The starting design is a 93-residue helical minibinder against YigI, a medium/long-chain acyl-CoA thioesterase from Caldilineaceae.

Target sequence: MTSRRMANVQQFVGRQIPERLSPVGGWLGGTLLRLAEGELAASFVVRRDMTNPSGILHGGIMATMLDELMGFTVFLLDDESFFASINLTIDFLASARLGDKVIGATRVIRRGRRVVNVEGTLSHTDGTLIARATSNLGLAPALAPPAEPA

Starting binder: SEKVKDWYETLEWIREMNKILSGEKPANPNGKLSPEELENAREYFAKTVADKALRMSKNFGISPEDFIFQVLIAGMVTLEDKKRILKELKRQQ

Folding the sequences together gives this model.
Amino acid sequence: MTSRRMANVQQFVGRQIPERLSPVGGWLGGTLLRLAEGELAASFVVRRDMTNPSGILHGGIMATMLDELMGFTVFLLDDESFFASINLTIDFLASARLGDKVIGATRVIRRGRRVVNVEGTLSHTDGTLIARATSNLGLAPALAPPAEPA
Amino acid sequence: SEKVKDWYETLEWIREMNKILSGEKPANPNGKLSPEELENAREYFAKTVADKALRMSKNFGISPEDFIFQVLIAGMVTLEDKKRILKELKRQQ
Repeated sequence: MTSRRMANVQQFVGRQIPERLSPVGGWLGGTLLRLAEGELAASFVVRRDMTNPSGILHGGIMATMLDELMGFTVFLLDDESFFASINLTIDFLASARLGDKVIGATRVIRRGRRVVNVEGTLSHTDGTLIARATSNLGLAPALAPPAEPA
Repeated sequence: SEKVKDWYETLEWIREMNKILSGEKPANPNGKLSPEELENAREYFAKTVADKALRMSKNFGISPEDFIFQVLIAGMVTLEDKKRILKELKRQQ
């Protein structure tokens, strides 16, 4: 049975991920390519503000791309739970340059009650592996309000 | 604080009403809502969520539309109810 969260976001497949969904995700500017239970794919275009001085996509931004996609993948698994990353282990395997389109893809490996394990990859459009990662996400508190006004 | 308590109580109310409207939870121990009662409940739900979104906006600076979007993405309302809620929000302006 598809979660209501999953059903509610299907409308964004083929579209850019809005800032309202996630400020960091909106900044990344990703396009959602595929949604399925426990799986997600999105593309990103490497912008100058994502690169080091040599025009190479920063490893930290690769990590941010994967962390956002993994978190979203787990978030969509049910209608009740909120998860936060416990860790992120990432291997940087190849570079991507300014202007490249890169594909992030994630898959839930093991879904526990309190911890979910997820893997992800970042690849060039030709399939060349740029980075791979794993993460454990742990059960976290419910949706918090924005910062309380003074 | 009272504002933070109101935020969490609001989310819980929305979540529980959605379970009733979806049929995941009975409106009372022994019965389901009739089609007419369900329609009335959806109208009340939409109006009430719009009112709560305006209060969350006042209390926390989030726009009412952004509050409604967060509730939708969290799975606390359906797309159909979101449409109804947004119409109610516009009517109040």

Every structure and effect described here is computed by predicting the complex, and none is measured.

The binder's first helix, together with its Phe60 and Ile62, cradles the target's tail around Leu143, Pro145 and Pro146. On its third helix, Phe69 and Ile73 cover a nonpolar patch formed by target Phe12, Leu21 and Phe75. The end of that helix and the following loop make backbone hydrogen bonds to target Arg4, Arg5 and Asn8. Binder Lys19, Glu24 and Asp66 form salt bridges with target Glu80, Arg4 and Arg20, respectively.

Each mutant carries replacements in the binder and is compared with the template, the best design so far.

## Mutant 1

If I introduce K3F/L11M/I62E/I73L, does predicted binding go down? Yes, it drops, and the binder cannot be placed reliably. In the template, Leu11 touches target Leu143, Ile62 touches target Pro146, and Ile73 touches target Leu21 and Phe75. A charged glutamate may suit the proline ring poorly, but no single replacement can be blamed.

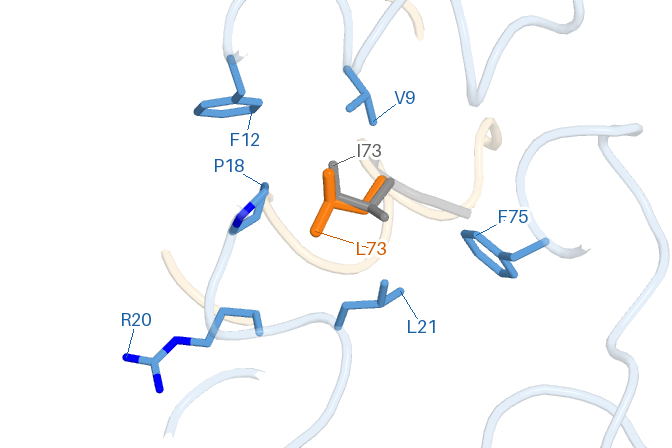
I73L near target Leu21 and Phe75, with the old side chain gray, the new one orange and target residues blue. Dashes in these pictures mark polar contacts in a single prediction; the discussion ignores those that don't recur across predictions.

## Mutant 2

Is the I73M/L79M variant expected to hold onto the target as well as before? No, it holds on less well. Met73 keeps target Leu21 but trades Phe75 for Val9, while Met79 only grazes target Asn8, where leucine sat snugly. Flexible methionines may fill these spots less well than branched side chains.

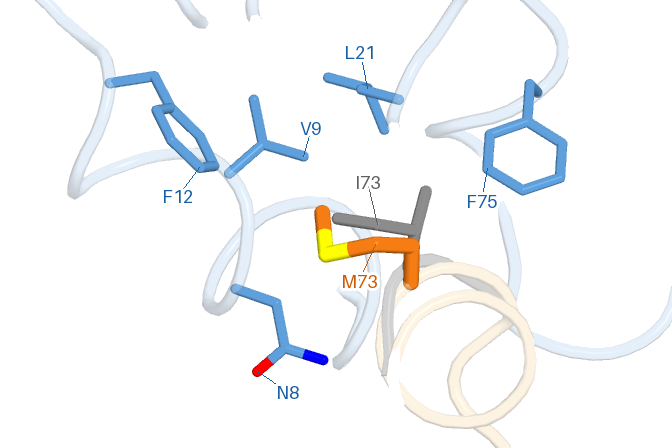
I73M among target Val9, Leu21 and Phe75.

## Mutant 3

Does S22R/L72F make a better binder in the prediction? No, it is about the same. Phe72 lies against target Asn8 and keeps the backbone hydrogen bond, just as leucine did. Arg22 gains contact with target Arg4 but brings like charges together, so the effects may cancel. The template stays.

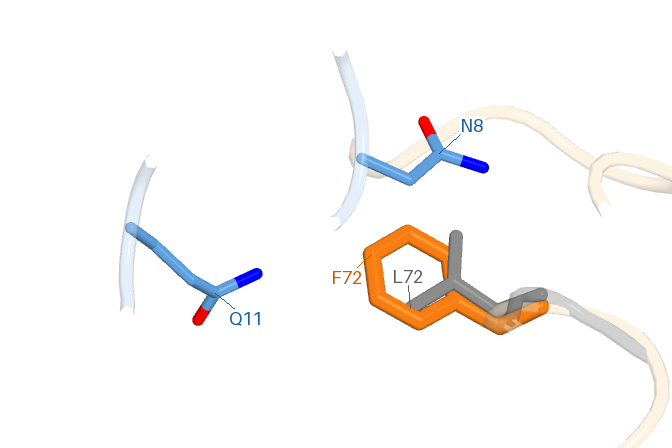
L72F beside target Asn8 and Gln11.

## Mutant 4

With L72F/A74L, does modelled binding go down? No, it goes up, and this becomes the template. Leu74 keeps alanine's backbone bond to target Arg5 and also reaches target Phe75 and Phe82, aromatic rings well suited to a nonpolar partner. Binder Arg15 and Asn18 gain hydrogen bonds to the target's Asp79 backbone and Arg4, though binder Gly75 loses its bond to Arg4. Since Phe72 again keeps leucine's contacts, Leu74 is the likelier cause, but it is never tested alone.

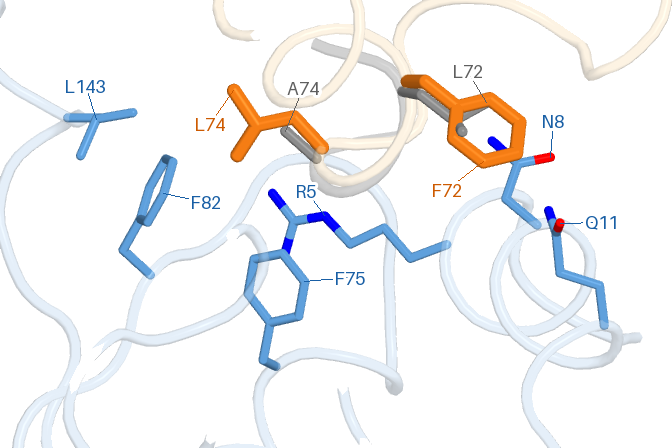
A74L and L72F with target Arg5, Asn8, Phe75 and Phe82.

## Mutant 5

Is R15I/N18S predicted to grip the target as well as before? Yes, about as well, so the template stays. Ile15 cannot make arginine's hydrogen bond to the target's Asp79 backbone. Ser18 still bonds to target Arg4, however, and binder Gly75 regains its bond there. The Arg15 contact appears dispensable in this setting.

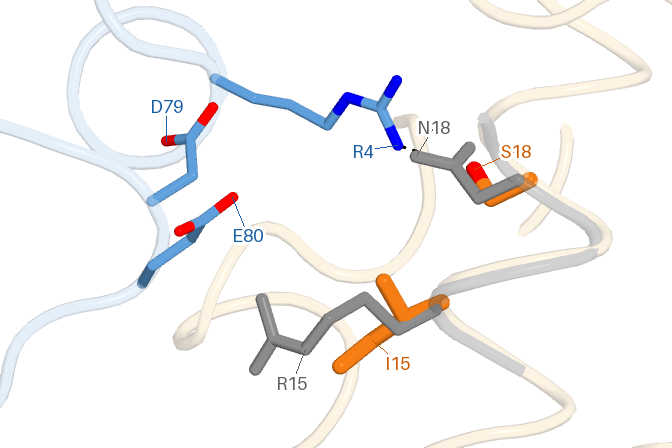
R15I and N18S near target Arg4, Asp79 and Glu80.

## Mutant 6

Does M76L/T78P improve computed binding? Yes, it does, and both replacements enter the template. Leu76 brushes target Arg4, where methionine had no lasting contact, and Pro78 rests against Arg4 as threonine did. Farther off, binder Tyr8 gains a hydrogen bond to the target's Leu143 backbone. Proline may stiffen the loop in a useful shape, though the local contacts explain little.

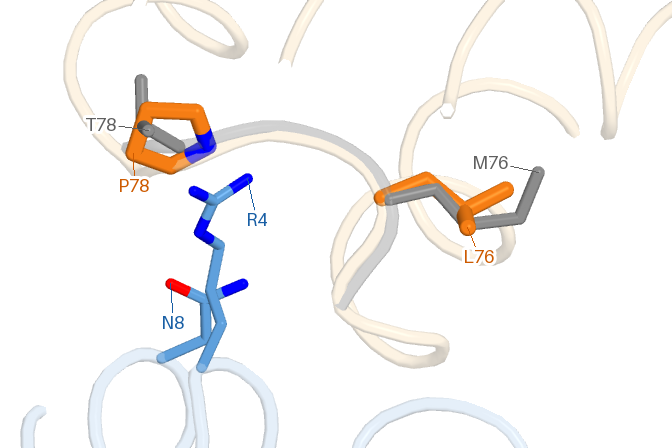
T78P and M76L near target Arg4 and Asn8.

## Mutant 7

If I introduce S1T/F72W, does predicted binding fall? Yes, sharply. Thr1 loses serine's hydrogen bond to target Glu148. Trp72 adds a hydrogen bond to target Asn8 and reaches Gln11 and Phe12, but binder Phe69 loses target Phe12 and binder Ile73 loses target Phe75. The larger ring may win its contacts by displacing its neighbors.

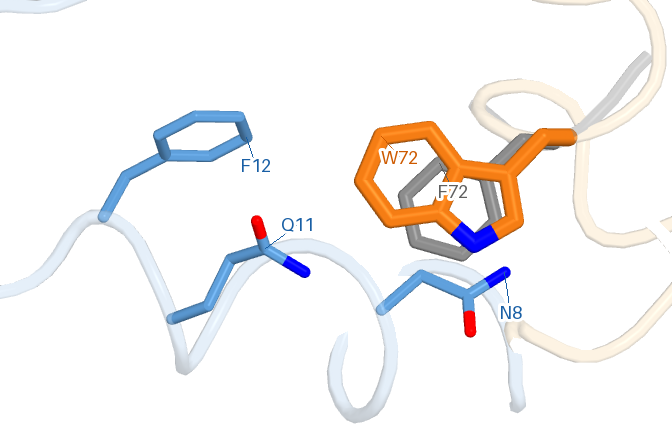
F72W beside target Asn8, Gln11 and Phe12.

## Mutant 8

Is the W7I/Y8L/I73F/P78Y variant modelled to hold on as well as the template? No, far less well, with no dependable placement. It removes the rings of Trp7 and Tyr8, which lie against the target's tail prolines, and enlarges the side chains facing target Leu21 and Arg4. Aromatic rings stack well with proline, so their loss is one plausible cause.

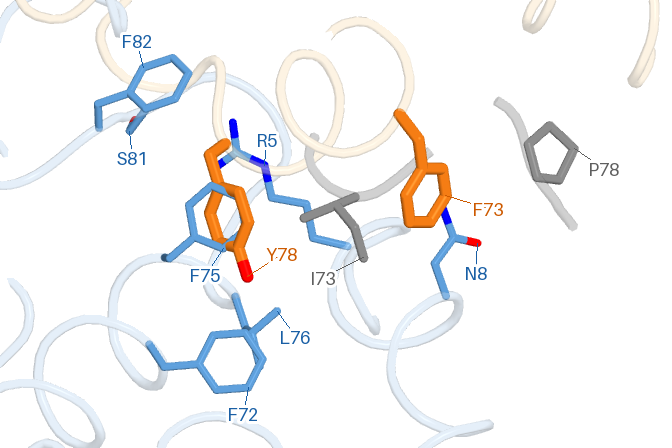
I73F and P78Y laid onto the template's pose, with target Arg5, Asn8, Phe75 and Phe82.

## Mutant 9

Does N18Q/L74R make a better binder, as computed? No, a worse one. Gln18 loses asparagine's hydrogen bond to target Arg4. Arg74 keeps the backbone bond to target Arg5 but leaves Phe75 and Phe82 for Leu143, and binder Ile73 also loses target Phe75. A long, charged side chain probably fits this nonpolar site poorly.

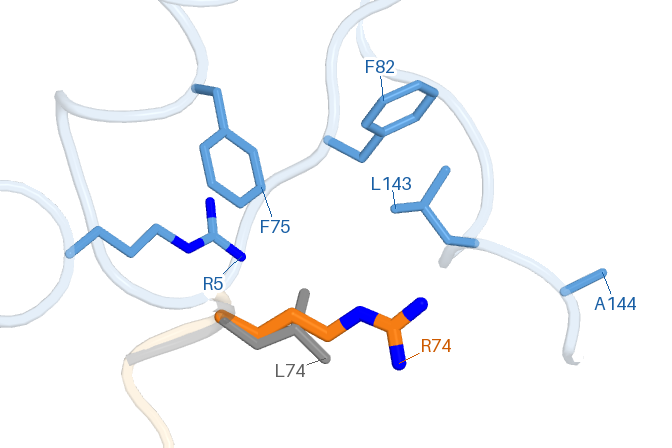
L74R among target Arg5, Phe75, Phe82 and Leu143.

## Mutant 10

Does Y8K/F72Y lower predicted binding? Yes, it drops. Lys8 loses both tyrosine's contact with target Pro145 and its hydrogen bond to the Leu143 backbone. Tyr72 adds hydrogen bonds to target Gln11 and the Asn8 backbone. These may not repay the lost hold on the tail, or Tyr72 may carry a cost of its own.

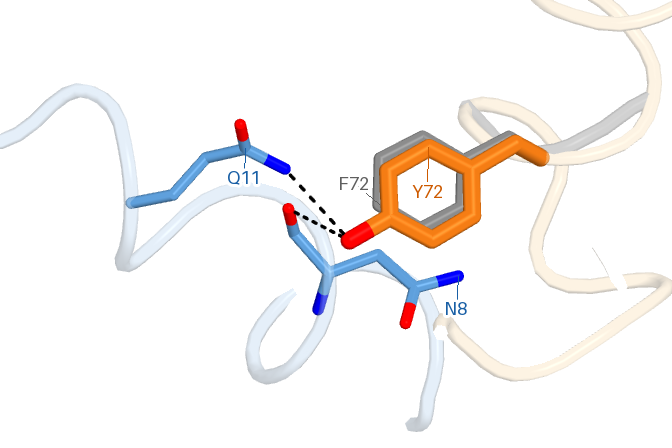
F72Y beside target Asn8 and Gln11.

## Mutant 11

Should F60Y/I73M hold onto the target as well as before, going by the prediction? No, far less well. Tyr60 keeps phenylalanine's contacts with target Pro145, Pro146 and Glu148. Met73 again trades target Phe75 for Val9, and binder Arg15 and Asn18 lose their hydrogen bonds. The echo of mutant 2 casts suspicion on Met73 without clearing Tyr60.

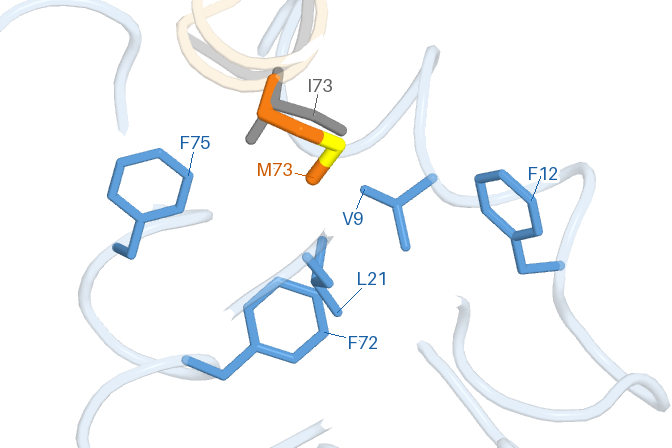
I73M with target Val9, Leu21 and Phe75.

## Mutant 12

Is E24I/I62V/I73M/L79R a better binder in the model? No, a much worse one, whose position on the target is uncertain. Ile24 cannot form glutamate's salt bridge with target Arg4, Val62 offers less bulk toward target Pro146, and Arg79 adds charge near target Asn8 and Gln11. Met73 is also back, and these effects cannot be separated.

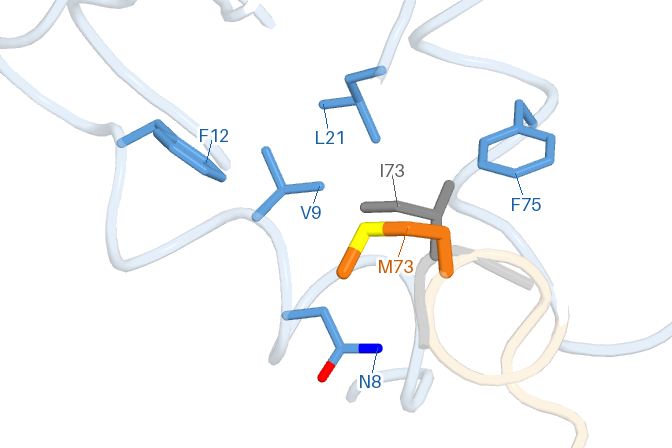
I73M near target Phe12, Leu21 and Phe75.

## Mutant 13

If I introduce S22Y/F69Y/F72S/L74Q, does computed binding go down? Yes, steeply, and no trustworthy arrangement emerges. In the template, Phe69 meets target Phe12, Arg20 and Leu21, Phe72 meets target Asn8, and Leu74 meets target Phe75 and Phe82. Making all these positions more polar probably weakens the nonpolar face of the third helix.

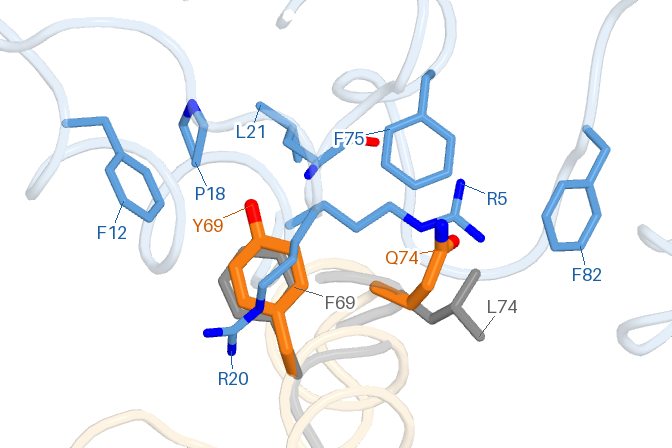
L74Q and F69Y laid onto the template's pose, with target Phe12, Leu21, Phe75 and Phe82.

## Mutant 14

Is W7F/Y8W/E65V/L74Y expected to keep the template's grip? No, it holds on much less well. Phe7 loses target Pro146, and Trp8 lies along the tail without tyrosine's bond to the target's Leu143 backbone. Tyr74 keeps target Phe75 but trades Phe82 for Leu143, while Val65, like glutamate, only skims target Arg20. Shape seems to matter here as well as aromatic character.

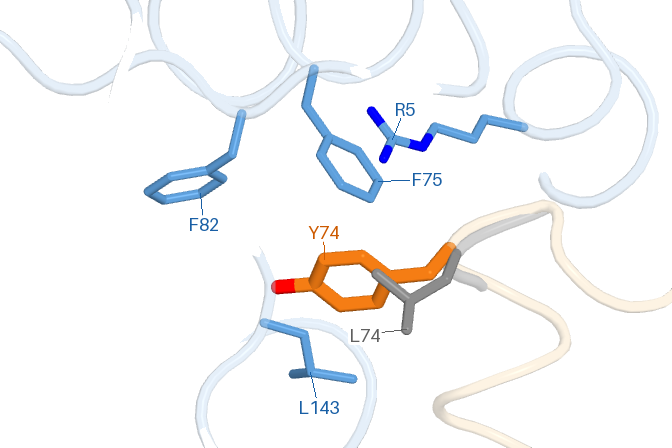
L74Y among target Phe75, Phe82 and Leu143.

## Mutant 15

Does F60D/V77E make a better predicted binder? No, a far worse one that cannot be positioned with confidence. Asp60 replaces a ring lying against target Pro145 and Pro146 with a small acid, which target Glu148 may repel. Val77 bonds to target Asn8 through its backbone, so the effect of glutamate there is harder to judge.

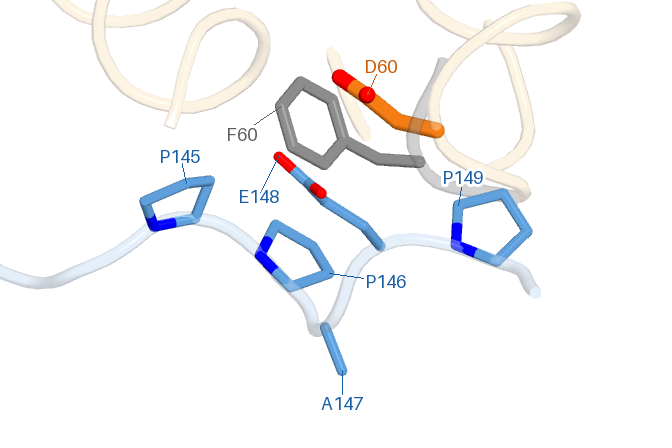
F60D laid onto the template's pose, beside target Pro145, Pro146 and Glu148.

## Mutant 16

With E16N/L79Q/K82Y/K87E, does modelled binding fall? No, it rises, and the template takes all four replacements. Gln79 grazes target Asn8 and Gln11, as leucine did, and Tyr82 lightly touches target Arg20. Positions 16 and 87 make no lasting contact before or after. The contacts do not explain the gain, though less positive charge might help near the target's arginines.

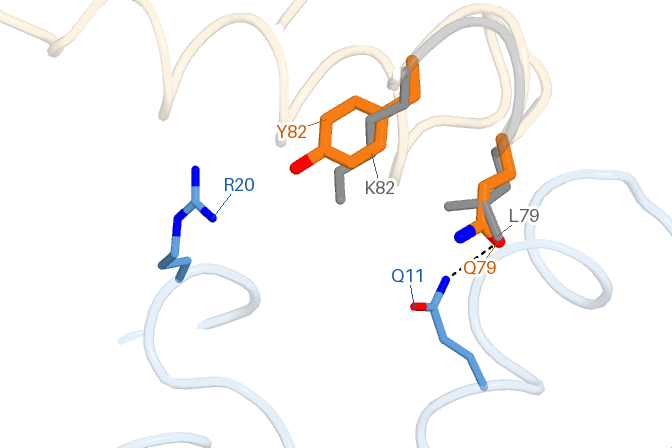
L79Q and K82Y near target Gln11 and Arg20.

## Mutant 17

Is the E12K/V77F variant predicted to hold on as well as before? Yes, about as well, so the template stays. Position 12 remains without steady target contact, and Phe77 keeps valine's backbone bond to target Asn8. Binder Trp7, Phe60 and Leu74 pick up contacts with the target's tail, to no clear benefit.

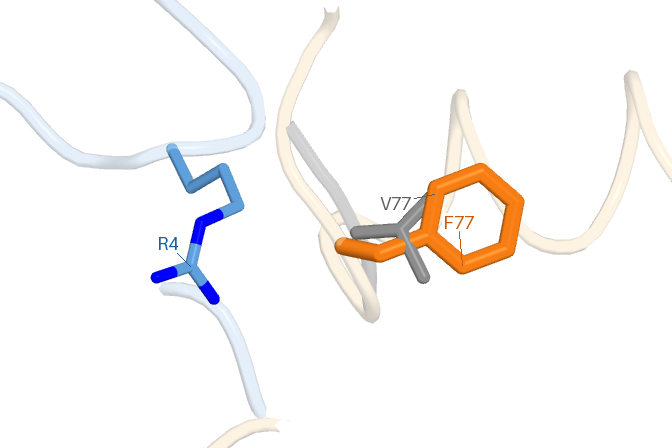
V77F near target Arg4.

## What the target wants

The best design is mutant 16, which carries E16N/L72F/A74L/M76L/T78P/L79Q/K82Y/K87E. It is predicted to bind far better than the start, with a confidently modelled interface.

Final binder: SEKVKDWYETLEWIRNMNKILSGEKPANPNGKLSPEELENAREYFAKTVADKALRMSKNFGISPEDFIFQVFILGLVPQEDYKRILEELKRQQ

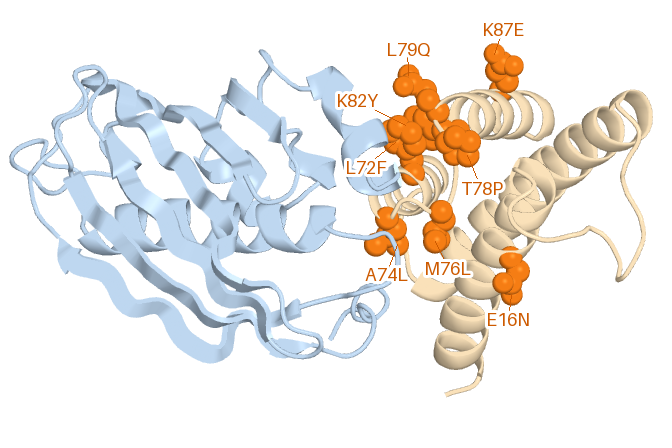
The final complex, with the target pale blue, the binder pale orange and side chains that differ from the start as orange spheres.

The predictions favor a nonpolar third helix, with binder Phe69 over target Phe12, Ile73 against target Leu21 and Phe75, and Leu74 reaching target Phe75 and Phe82. At binder position 72, leucine or phenylalanine suits target Asn8. For the target's proline-rich tail, they favor binder Trp7, Tyr8, Phe60 and Ile62, with Tyr8 also bonding to the Leu143 backbone.

Around these patches, the favored design keeps backbone bonds from binder positions 72, 74, 75 and 77 to target Arg4, Arg5 and Asn8, with Leu76 and Pro78 in the loop. Binder Lys19 and Asp66 pair with target Glu80 and Arg20, and a short polar side chain at binder position 18 bonds to target Arg4. Binder positions 12 and 15 appear more tolerant.

The predictions disfavor replacing binder Ile73, putting polar or bulkier groups at 74, enlarging Phe72, and removing the rings that meet the tail. Because every mutant combines replacements, these preferences are inferences from recurring patterns.